# Designing an antibody Fv against a Listeria DsrE family protein

Target, a DsrE family protein from Listeria: MNILLHINDAERFPMLRSNIKNLTKAEFDGTITVVANGGAVKKYYEEDERKFLEAFAERVEFIACCNSLAANHLYAEDLPPMIEIVPNGILEVVERQAEGYGYIKV

Starting Fv, numbered sequentially along each chain: VH: QVQLVESGGGVVQPGRSLRLSCAASGFTTRYSRMHWVRQAPGKGLEWVAVIRFKGGGKYYTDSVKGRFTISRDNSKNTLYLQMNTLRAEDTAVYYCARAPRGLGFFFVEAMDVWGKGTTVTVSS VL: DIQMTQSPSSLSASVGDRVTITCRASQSVDFFLNWYQQKPGKAPKLLIYAASRLQSGVPSRFSGSGSGTDFTLTISSLQPEDFATYYCQQVYSRKWTFGGGTKVEIK

Here is the predicted structure of the unmutated complex.
């Protein structure tokens, strides 16, 4: 089973980290995909979050919405290398659900 | 310096299998989107498959879905296309292509490096 | 799925001519549209990304314009090395679809 964790708010990132850690501890063997929209995309750039992102880079697909990056004046050259980018985060969420992903709002 | 080299093409009968390889040098495939694009004789370009950074990011054109599998071995910096149950309409030159995450501040998936291609001919 | 329609399918032009090629998407692709050049027996080459951005090393006589559904590739003064086939490609959503191509021939 494939899981999509959708996060819009930067302040919810601690819950996102907890969800990912708990899924890993439960030995969940499906894919874990994160789609960040809105202000949540800023967290990908924060040094405090870098260790978490690196620790889970092989297990978790971290995605940023291009429109959200642009709205927050964030640039590709500063984005950590493990972060994927999609043109439209909402469209990605819709397409992943159509592909059978379980949706979880963070 | 950045280079992609395809191999594994050949002449095969319908229903048989082939595995294409694409060896990358001058960059790591780990954090690159890697594509296969094919071109039948005298025809245009047709997108075939992509593999993104992680396992949920594999997509295929409808005509090959269920028959072709894209994969990547990051330790060998090599992209693969396993082609099963080959059909005459799969006859084409197959290109691998790199699409970096973005160009400049534009987050646009563009195939900026292509291999020379490898030819697959499916005929009885 | 998004369909990409190029026109014309072929054209004949002389050195020095202004050449215009169009590409239409069946639904909006915003600016997520690329242009490629392919010469016979060669791999495609990226010319334009993000609808209007010139790839490094591509001559300034090439330009791209448009957004949403309607896009144009323009060659302001055709050169002998520009006789090739040109493809658009949407990269907005699944299938990363190419247009059918436009062959530019010398005449």
């Amino acid at each position: 089973m494939n899981i999509l964790l959708h996060i819009n708010d930067a302040e919810r990132f601690p819950m996102l980290r907890s969800n990912i850690k708990n899924l890993t501890k439960a030995e969940f063997d499906g894919t874990i995909t994160v789609v960040a929209n809105g202000g949540a995309v800023k967290k990908y750039y924060e040094e405090d979050e870098r260790k978490f992102l690196e620790a889970f880079a092989e297990r978790v697909e971290f995605i940023a919405c291009c429109n959200s990056l642009a709205a927050n004046h964030l640039y590709a050259e500063d984005l950590p290398p493990m972060i994927e980018i999609v043109p439209n985060g909402i469209l990605e969420v819709v397409e992943r659900q159509a592909e059978g992903y379980g949706y979880i709002k963070v | 310096q950045v280079q992609l080299v395809e191999s594994g093409g050949g002449v095969v009968q319908p229903g048989r299998s082939l595995r294409l390889s694409c060896a990358a040098s001058g960059f790591t495939t780990r954090y690159s989107r890697m594509h296969w694009v094919r071109q039948a004789p005298g025809k245009g370009l047709e997108w075939v498959a992509v593999i993104r950074f992680k396992g949920g990011g594999k997509y295929y054109t409808d005509s090959v879905k269920g028959r072709f599998t894209i994969s990547r071995d990051n330790s060998k910096n090599t992209l693969y296309l396993q082609m099963n149950t080959l059909r005459a309409e799969d006859t084409a030159v197959y290109y691998c292509a790199r699409a970096p995450r973005g160009l400049g501040f534009f987050f646009v998936e563009a195939m900026d490096v292509w291999g020379k291609g490898t030819t697959v001919t499916v005929s009885s | 799925d998004i369909q990409m329609t190029q026109s014309p399918s072929s054209l004949s032009a002389s050195v020095g001519d202004r050449v215009t090629i169009t590409c239409r998407a069946s639904q909006s692709v915003d600016f997520f549209l690329n242009w490629y050049q392919q010469k016979p027996g060669k791999a495609p080459k990226l010319l334009i990304y993000a609808a209007s951005r010139l790839q490094s090393g591509v001559p300034s006589r090439f330009s791209g314009s448009g957004s949403g559904t309607d896009f144009t590739l323009t060659i302001s003064s055709l050169q002998p090395e520009d006789f090739a086939t040109y493809y658009c490609q949407q990269v907005y959503s699944r299938k990363w679809t190419f247009g059918g191509g436009t062959k530019v021939e010398i005449k």

All structures and effects on binding described here come from computer prediction, not laboratory measurement.

## Light Arg94Leu

Would light Arg94Leu be a step backward for this binder?

Prediction: Yes, modelled binding worsens.

In CDR-L3, light Arg94 forms salt bridges with target Glu92, Glu95 and Glu99, although it lies near the like charge of target Arg96. Leucine keeps only the packing against Glu95, and a nonpolar side chain probably suits this acidic patch poorly. The starting design remains the baseline.

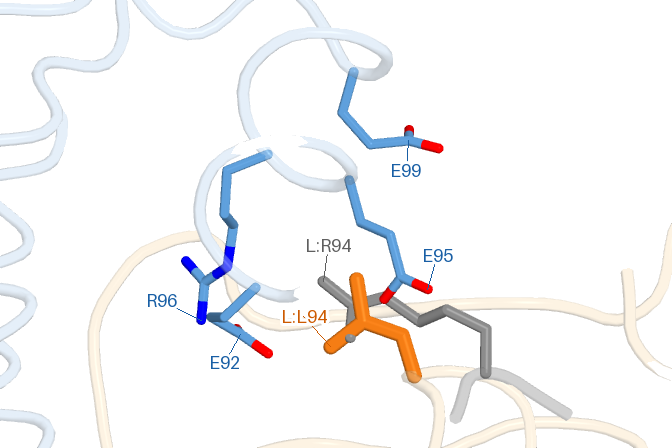
Light Arg94Leu, with the old side chain gray, the new one orange, and target Glu92, Glu95, Arg96 and Glu99 blue. Only one of the repeated predictions is pictured each time, with dashes for its possible hydrogen bonds; the discussion ignores those that don't recur across predictions.

## Light Tyr92Asp

In which direction does light Tyr92Asp shift affinity for the target?

Prediction: Downward; affinity likely drops sharply.

This CDR-L3 tyrosine rests against target Pro87 and Leu91 and hydrogen-bonds to Asn88. Aspartate makes no lasting contact, presumably because a short, charged group cannot cover that largely nonpolar surface. The baseline keeps tyrosine.

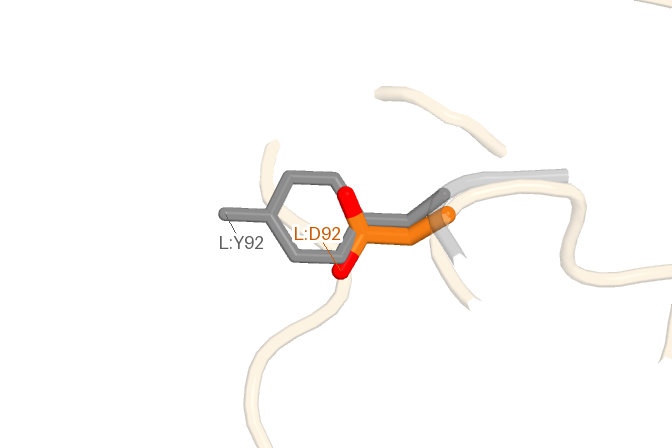
Light Tyr92Asp, with the old binder overlaid on the new pose and no target residue near enough to draw.

## Heavy Gly57Ser + heavy Leu103Glu + light Arg94Thr

What are these three changes likely to do to binding?

Prediction: Likely little or nothing.

Heavy Ser57 in CDR-H2 adds hydrogen bonds to target Glu61 and Arg96, while heavy Glu103 in CDR-H3 only grazes target Ala76 and Glu77. Light Thr94 trades the arginine's salt bridges for a hydrogen bond to target Glu95. Gains and losses may cancel, and the baseline stands.

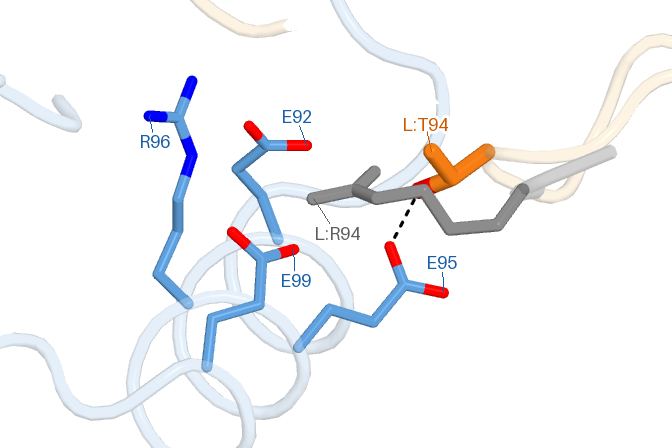
Light Arg94Thr beside target Glu92, Glu95, Arg96 and Glu99.

## Heavy Arg30Lys + heavy Arg52Gln + heavy Tyr59Phe

Would this combination set the binder back?

Prediction: No, it is more like standing still.

In CDR-H1, heavy Lys30 preserves the salt bridge to target Glu58. In CDR-H2, heavy Gln52 removes a positive charge near target Arg96 and hydrogen-bonds to Glu84. Heavy Phe59 loses the hydrogen bond to target Glu99 but lies against both Glu99 and Arg96. The replacements seem to do much the same jobs, and none is carried forward.

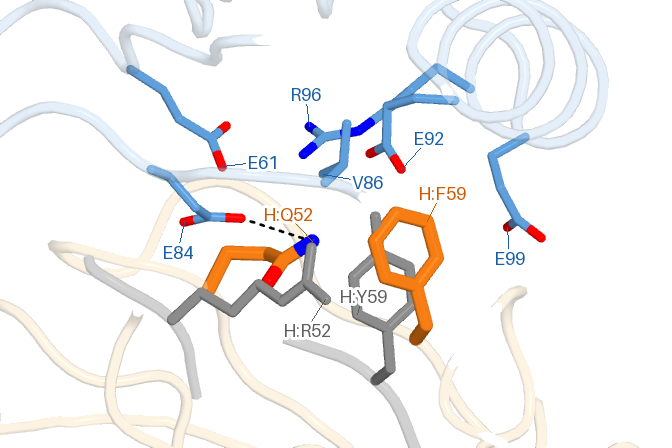
Heavy Arg52Gln + heavy Tyr59Phe near target Glu84, Arg96 and Glu99.

## Heavy Phe53Arg

Which way does heavy Phe53Arg move affinity?

Prediction: Downward; computed affinity drops.

The CDR-H2 phenylalanine lies across target Met82, Ile83 and Glu84. Arginine gains a salt bridge to Glu84 and hydrogen bonds to the backbone of target Pro81 and Met82, but packs only against Met82. These polar bonds may not repay the cost of pulling a charge out of water. The change is dropped.

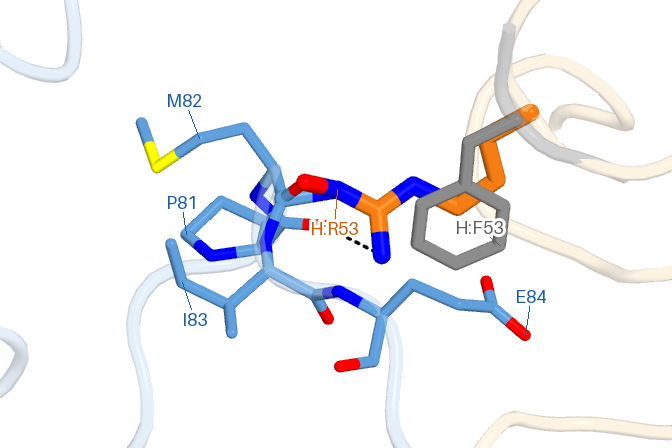
Heavy Phe53Arg with target Pro81, Met82, Ile83 and Glu84.

## Heavy Tyr59Ser

What's heavy Tyr59Ser likely to do to binding?

Prediction: Likely diminish it greatly.

Serine loses the tyrosine's packing and hydrogen bond with target Glu99, and heavy Arg33 and Phe53 lose packing around target Glu84. Since phenylalanine is tolerated at heavy 59 in an earlier combination, the ring probably matters more than the hydroxyl. Tyrosine stays.

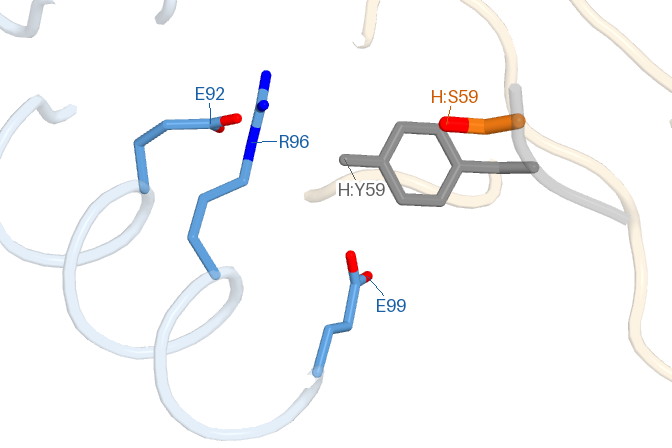
Heavy Tyr59Ser with target Glu92, Arg96 and Glu99.

## Heavy Gly102Lys

Would heavy Gly102Lys be a step backward?

Prediction: No, a step forward.

This CDR-H3 glycine has no stable contact, whereas lysine leans on target Ala76. Heavy Phe107 also reaches target Leu79, although heavy Arg101 loses its bond to the Ala76 backbone and heavy Phe105 leaves target Tyr75. The added packing, or a less flexible loop, may explain the gain. This design becomes the baseline.

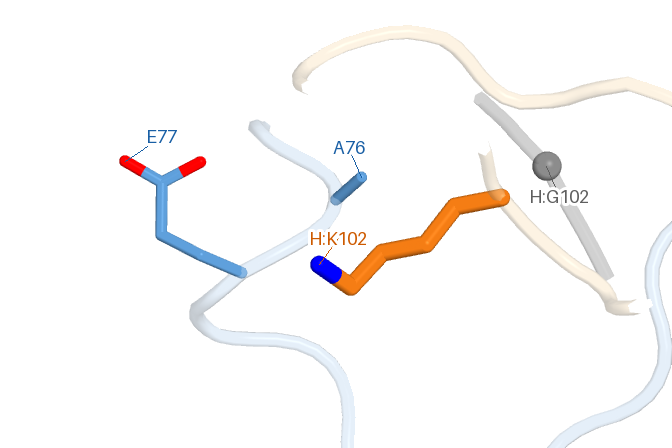
Heavy Gly102Lys beside target Ala76 and Glu77.

## Heavy Arg101Tyr

In which direction does heavy Arg101Tyr shift affinity?

Prediction: Downward; affinity is expected to fall.

From CDR-H3, arginine hydrogen-bonds to the backbone of target Leu79, Pro80 and Ile83. Tyrosine engages only target Ile85, and the packing just gained by heavy Lys102 and Phe107 disappears. A lone hydroxyl probably cannot serve several backbone carbonyls as arginine does. The baseline is unchanged.

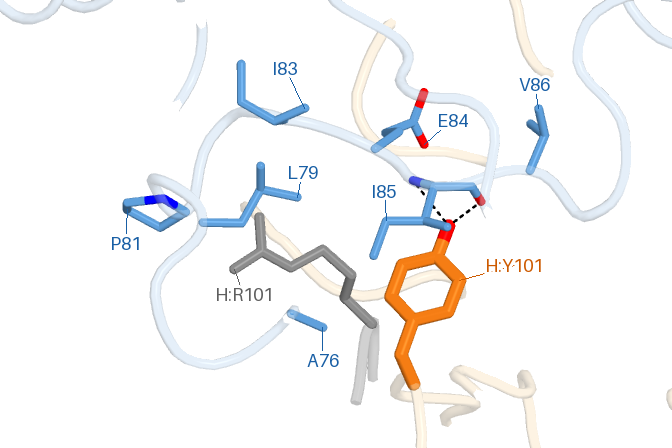
Heavy Arg101Tyr among target Leu79, Pro81, Ile83 and Ile85.

## Light Phe32Tyr + light Tyr92Lys + light Ser93Pro

What is this light-chain trio likely to do to binding?

Prediction: Likely weaken it severely.

Light Tyr32 in CDR-L1 keeps target Pro87 but loses Cys66. Light Lys92 gives up the contacts with target Pro87, Asn88 and Leu91, while light 93 remains marginal. The result echoes light Tyr92Asp, which suggests the missing ring matters, though the other changes may contribute. All three are discarded.

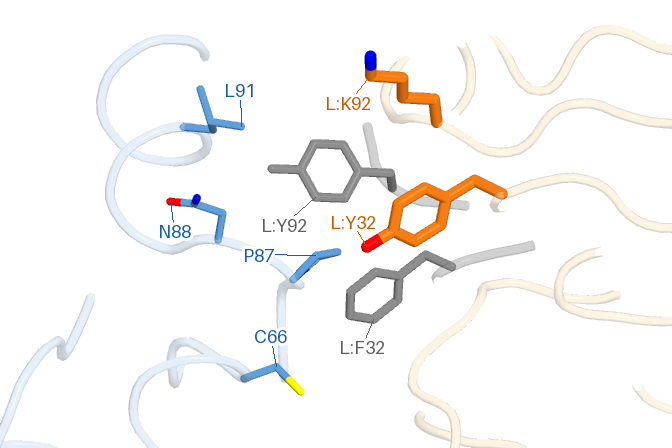
Light Tyr92Lys + light Phe32Tyr with target Cys66, Pro87, Asn88 and Leu91.

## Heavy Arg33Ser + heavy Arg52Gln + heavy Phe53Met

Would these changes cost the binder ground?

Prediction: Yes, modelled binding is far worse.

In the current baseline, heavy Arg33 in CDR-H1 and heavy Arg52 both form salt bridges with target Glu84 and bond to the Ile85 backbone. Heavy Ser33 hardly reaches Glu84, and heavy Gln52 offers hydrogen bonds without a charge. Heavy Met53 preserves the phenylalanine's packing. Leaving Glu84 without either positive partner is a plausible cause, and the design is set aside.

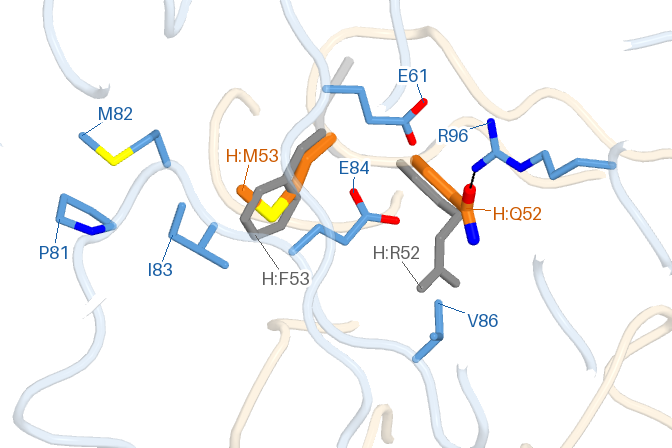
Heavy Phe53Met + heavy Arg52Gln near target Met82, Ile83, Glu84 and Arg96.

## Heavy Phe53Leu + heavy Gly57Thr + heavy Glu109Leu

Which way does this set of changes push affinity?

Prediction: Upward; affinity likely rises.

Heavy Leu53 gives up target Met82 and Ile83 but stays against Glu84, bonding to it through its own backbone. Heavy Thr57 hydrogen-bonds to target Glu61, which glycine only brushes. In CDR-H3, heavy Leu109 replaces an unengaged glutamate and covers target Ile85 and Pro87.

The new nonpolar contact and hydrogen bond may outweigh the salt bridges lost from heavy Arg52 to target Glu84 and from light Arg94 to target Glu92. No change is isolated, and all three enter the baseline.

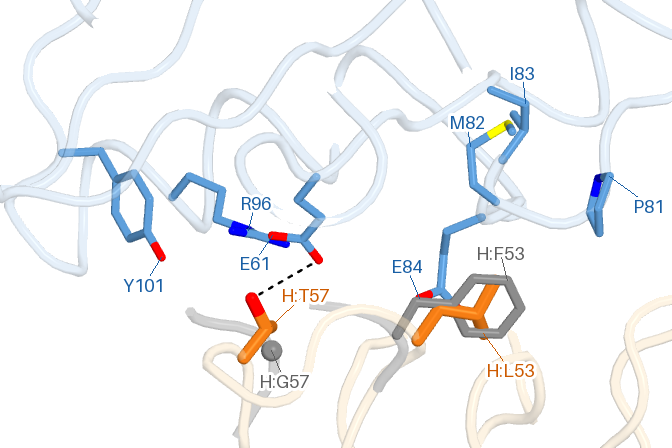
Heavy Phe53Leu + heavy Gly57Thr near target Glu61, Met82, Ile83 and Glu84.

## Heavy Phe105Asn + heavy Phe106Glu + light Arg94Ser

What's this combination likely to do to binding?

Prediction: Likely enhance it.

Both CDR-H3 phenylalanines merely skim the target. Heavy Asn105 settles against target Tyr75 and forms hydrogen bonds with the backbone of Ala76 and Glu77, while heavy Glu106 stays peripheral. Light Ser94 surrenders the arginine's hold on target Glu95 and Glu99. A closer CDR-H3 fit may more than cover that loss, though the separate effects are unknown. This design is the new baseline.

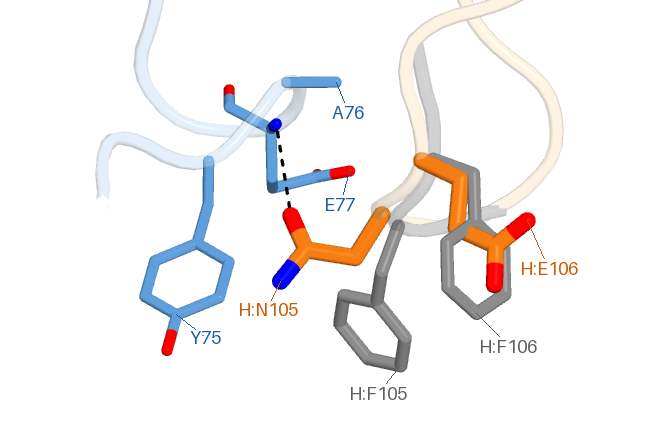
Heavy Phe105Asn + heavy Phe106Glu beside target Tyr75, Ala76 and Glu77.

## Heavy Arg101Lys + heavy Lys102Ala + heavy Asn105Gly

Would these CDR-H3 changes be a step backward?

Prediction: No, the design holds about level.

Heavy Lys101 donates hydrogen bonds much as arginine does, here to the backbone of target Pro80, Pro81 and Ile83. Heavy Ala102 and Gly105 lose most contact with target Tyr75 through Glu77, while heavy Phe107 picks up target Leu74. The contacts do not explain why the losses cost so little. The baseline is retained.

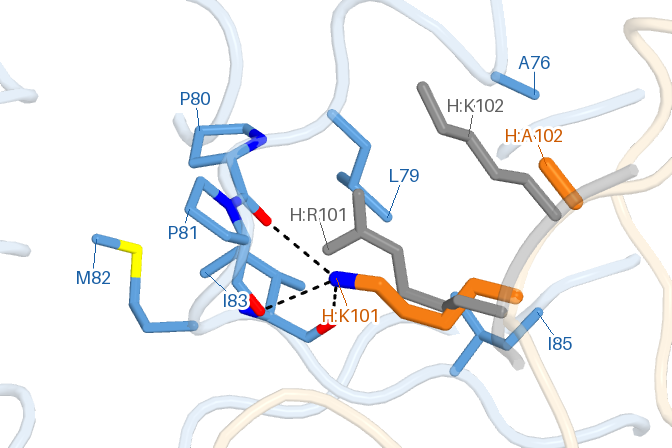
Heavy Arg101Lys + heavy Lys102Ala with target Ala76, Leu79, Pro80, Pro81, Ile83 and Ile85.

## Heavy Tyr31Asn + heavy Arg33Tyr + light Tyr92Phe

In which direction do these changes move affinity?

Prediction: Downward; affinity likely declines.

In CDR-H1, heavy Asn31 loses the tyrosine's packing against target Pro81 and Met82. Heavy Tyr33 replaces the salt bridge to target Glu84 with a neutral hydrogen bond. Light Phe92 keeps the ring contacts but has no hydroxyl for target Asn88. Any of these losses could contribute, and none of the changes is kept.

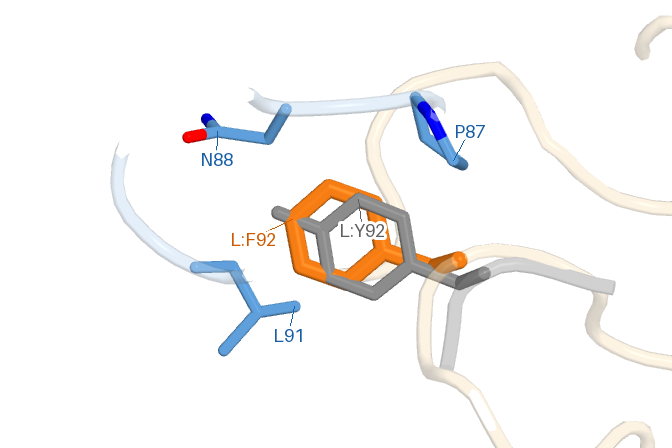
Light Tyr92Phe with target Pro87, Asn88 and Leu91.

## Heavy Arg33Lys + light Asp30Gln + light Phe32Leu

What are these substitutions likely to do to binding?

Prediction: Likely diminish it.

Heavy Lys33 reproduces the arginine's contacts with target Glu84 and Ile85, and light Gln30 in CDR-L1 stays at the fringe. Light Leu32 loses target Cys66, while the unchanged light Tyr92 slips away from target Pro87 and Asn88. The ring at light 32 may help position that tyrosine, although this design cannot establish it. The baseline stands.

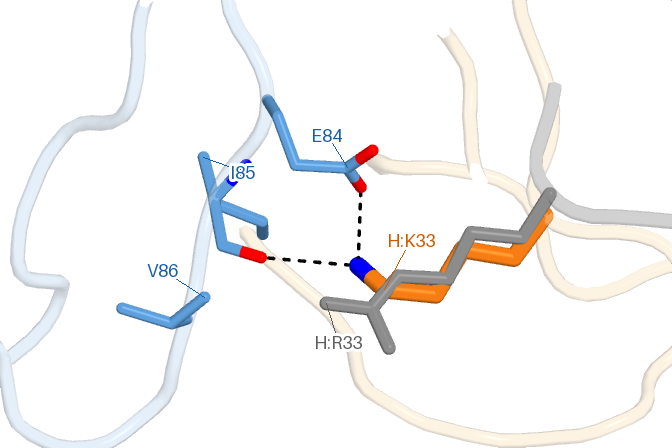
Heavy Arg33Lys beside target Glu84, Ile85 and Val86.

## The resulting design and what the target wants

The best design carries heavy Phe53Leu + Gly57Thr + Gly102Lys + Phe105Asn + Phe106Glu + Glu109Leu, together with light Arg94Ser. It is predicted to bind far better than the start, and its interface is modelled with confidence.

Its sequence: VH: QVQLVESGGGVVQPGRSLRLSCAASGFTTRYSRMHWVRQAPGKGLEWVAVIRLKGGTKYYTDSVKGRFTISRDNSKNTLYLQMNTLRAEDTAVYYCARAPRKLGNEFVLAMDVWGKGTTVTVSS VL: DIQMTQSPSSLSASVGDRVTITCRASQSVDFFLNWYQQKPGKAPKLLIYAASRLQSGVPSRFSGSGSGTDFTLTISSLQPEDFATYYCQQVYSSKWTFGGGTKVEIK

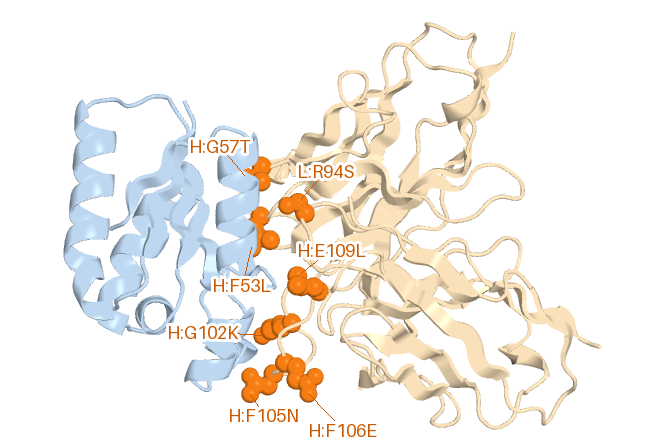
The whole final complex, with the target pale blue, the binder pale orange and side chains that differ from the start as orange spheres.

The predictions favor positive side chains at heavy 33, facing target Glu84, and at heavy 101, facing the target backbone from Leu79 to Ile83. Arginine fills both roles, and lysine makes similar contacts. They also favor aromatic rings at heavy 59, against target Glu99, and at light 92, where tyrosine spans target Pro87, Asn88 and Leu91. Heavy Tyr31, heavy Phe107 and light Phe32 supply further packing.

Around this core, the predictions favor lysine at heavy 102. As parts of combinations, they also favor leucine at heavy 109 over target Ile85 and Pro87, threonine at heavy 57 by target Glu61, and asparagine at heavy 105 along target Tyr75 through Glu77.

They argue against serine at heavy 59, a charge at light 92, arginine at heavy 53, tyrosine at heavy 101, and removing the positive partners of target Glu84. At light 94, leucine alone is disfavored, but small polar residues are tolerated when other changes add contacts elsewhere.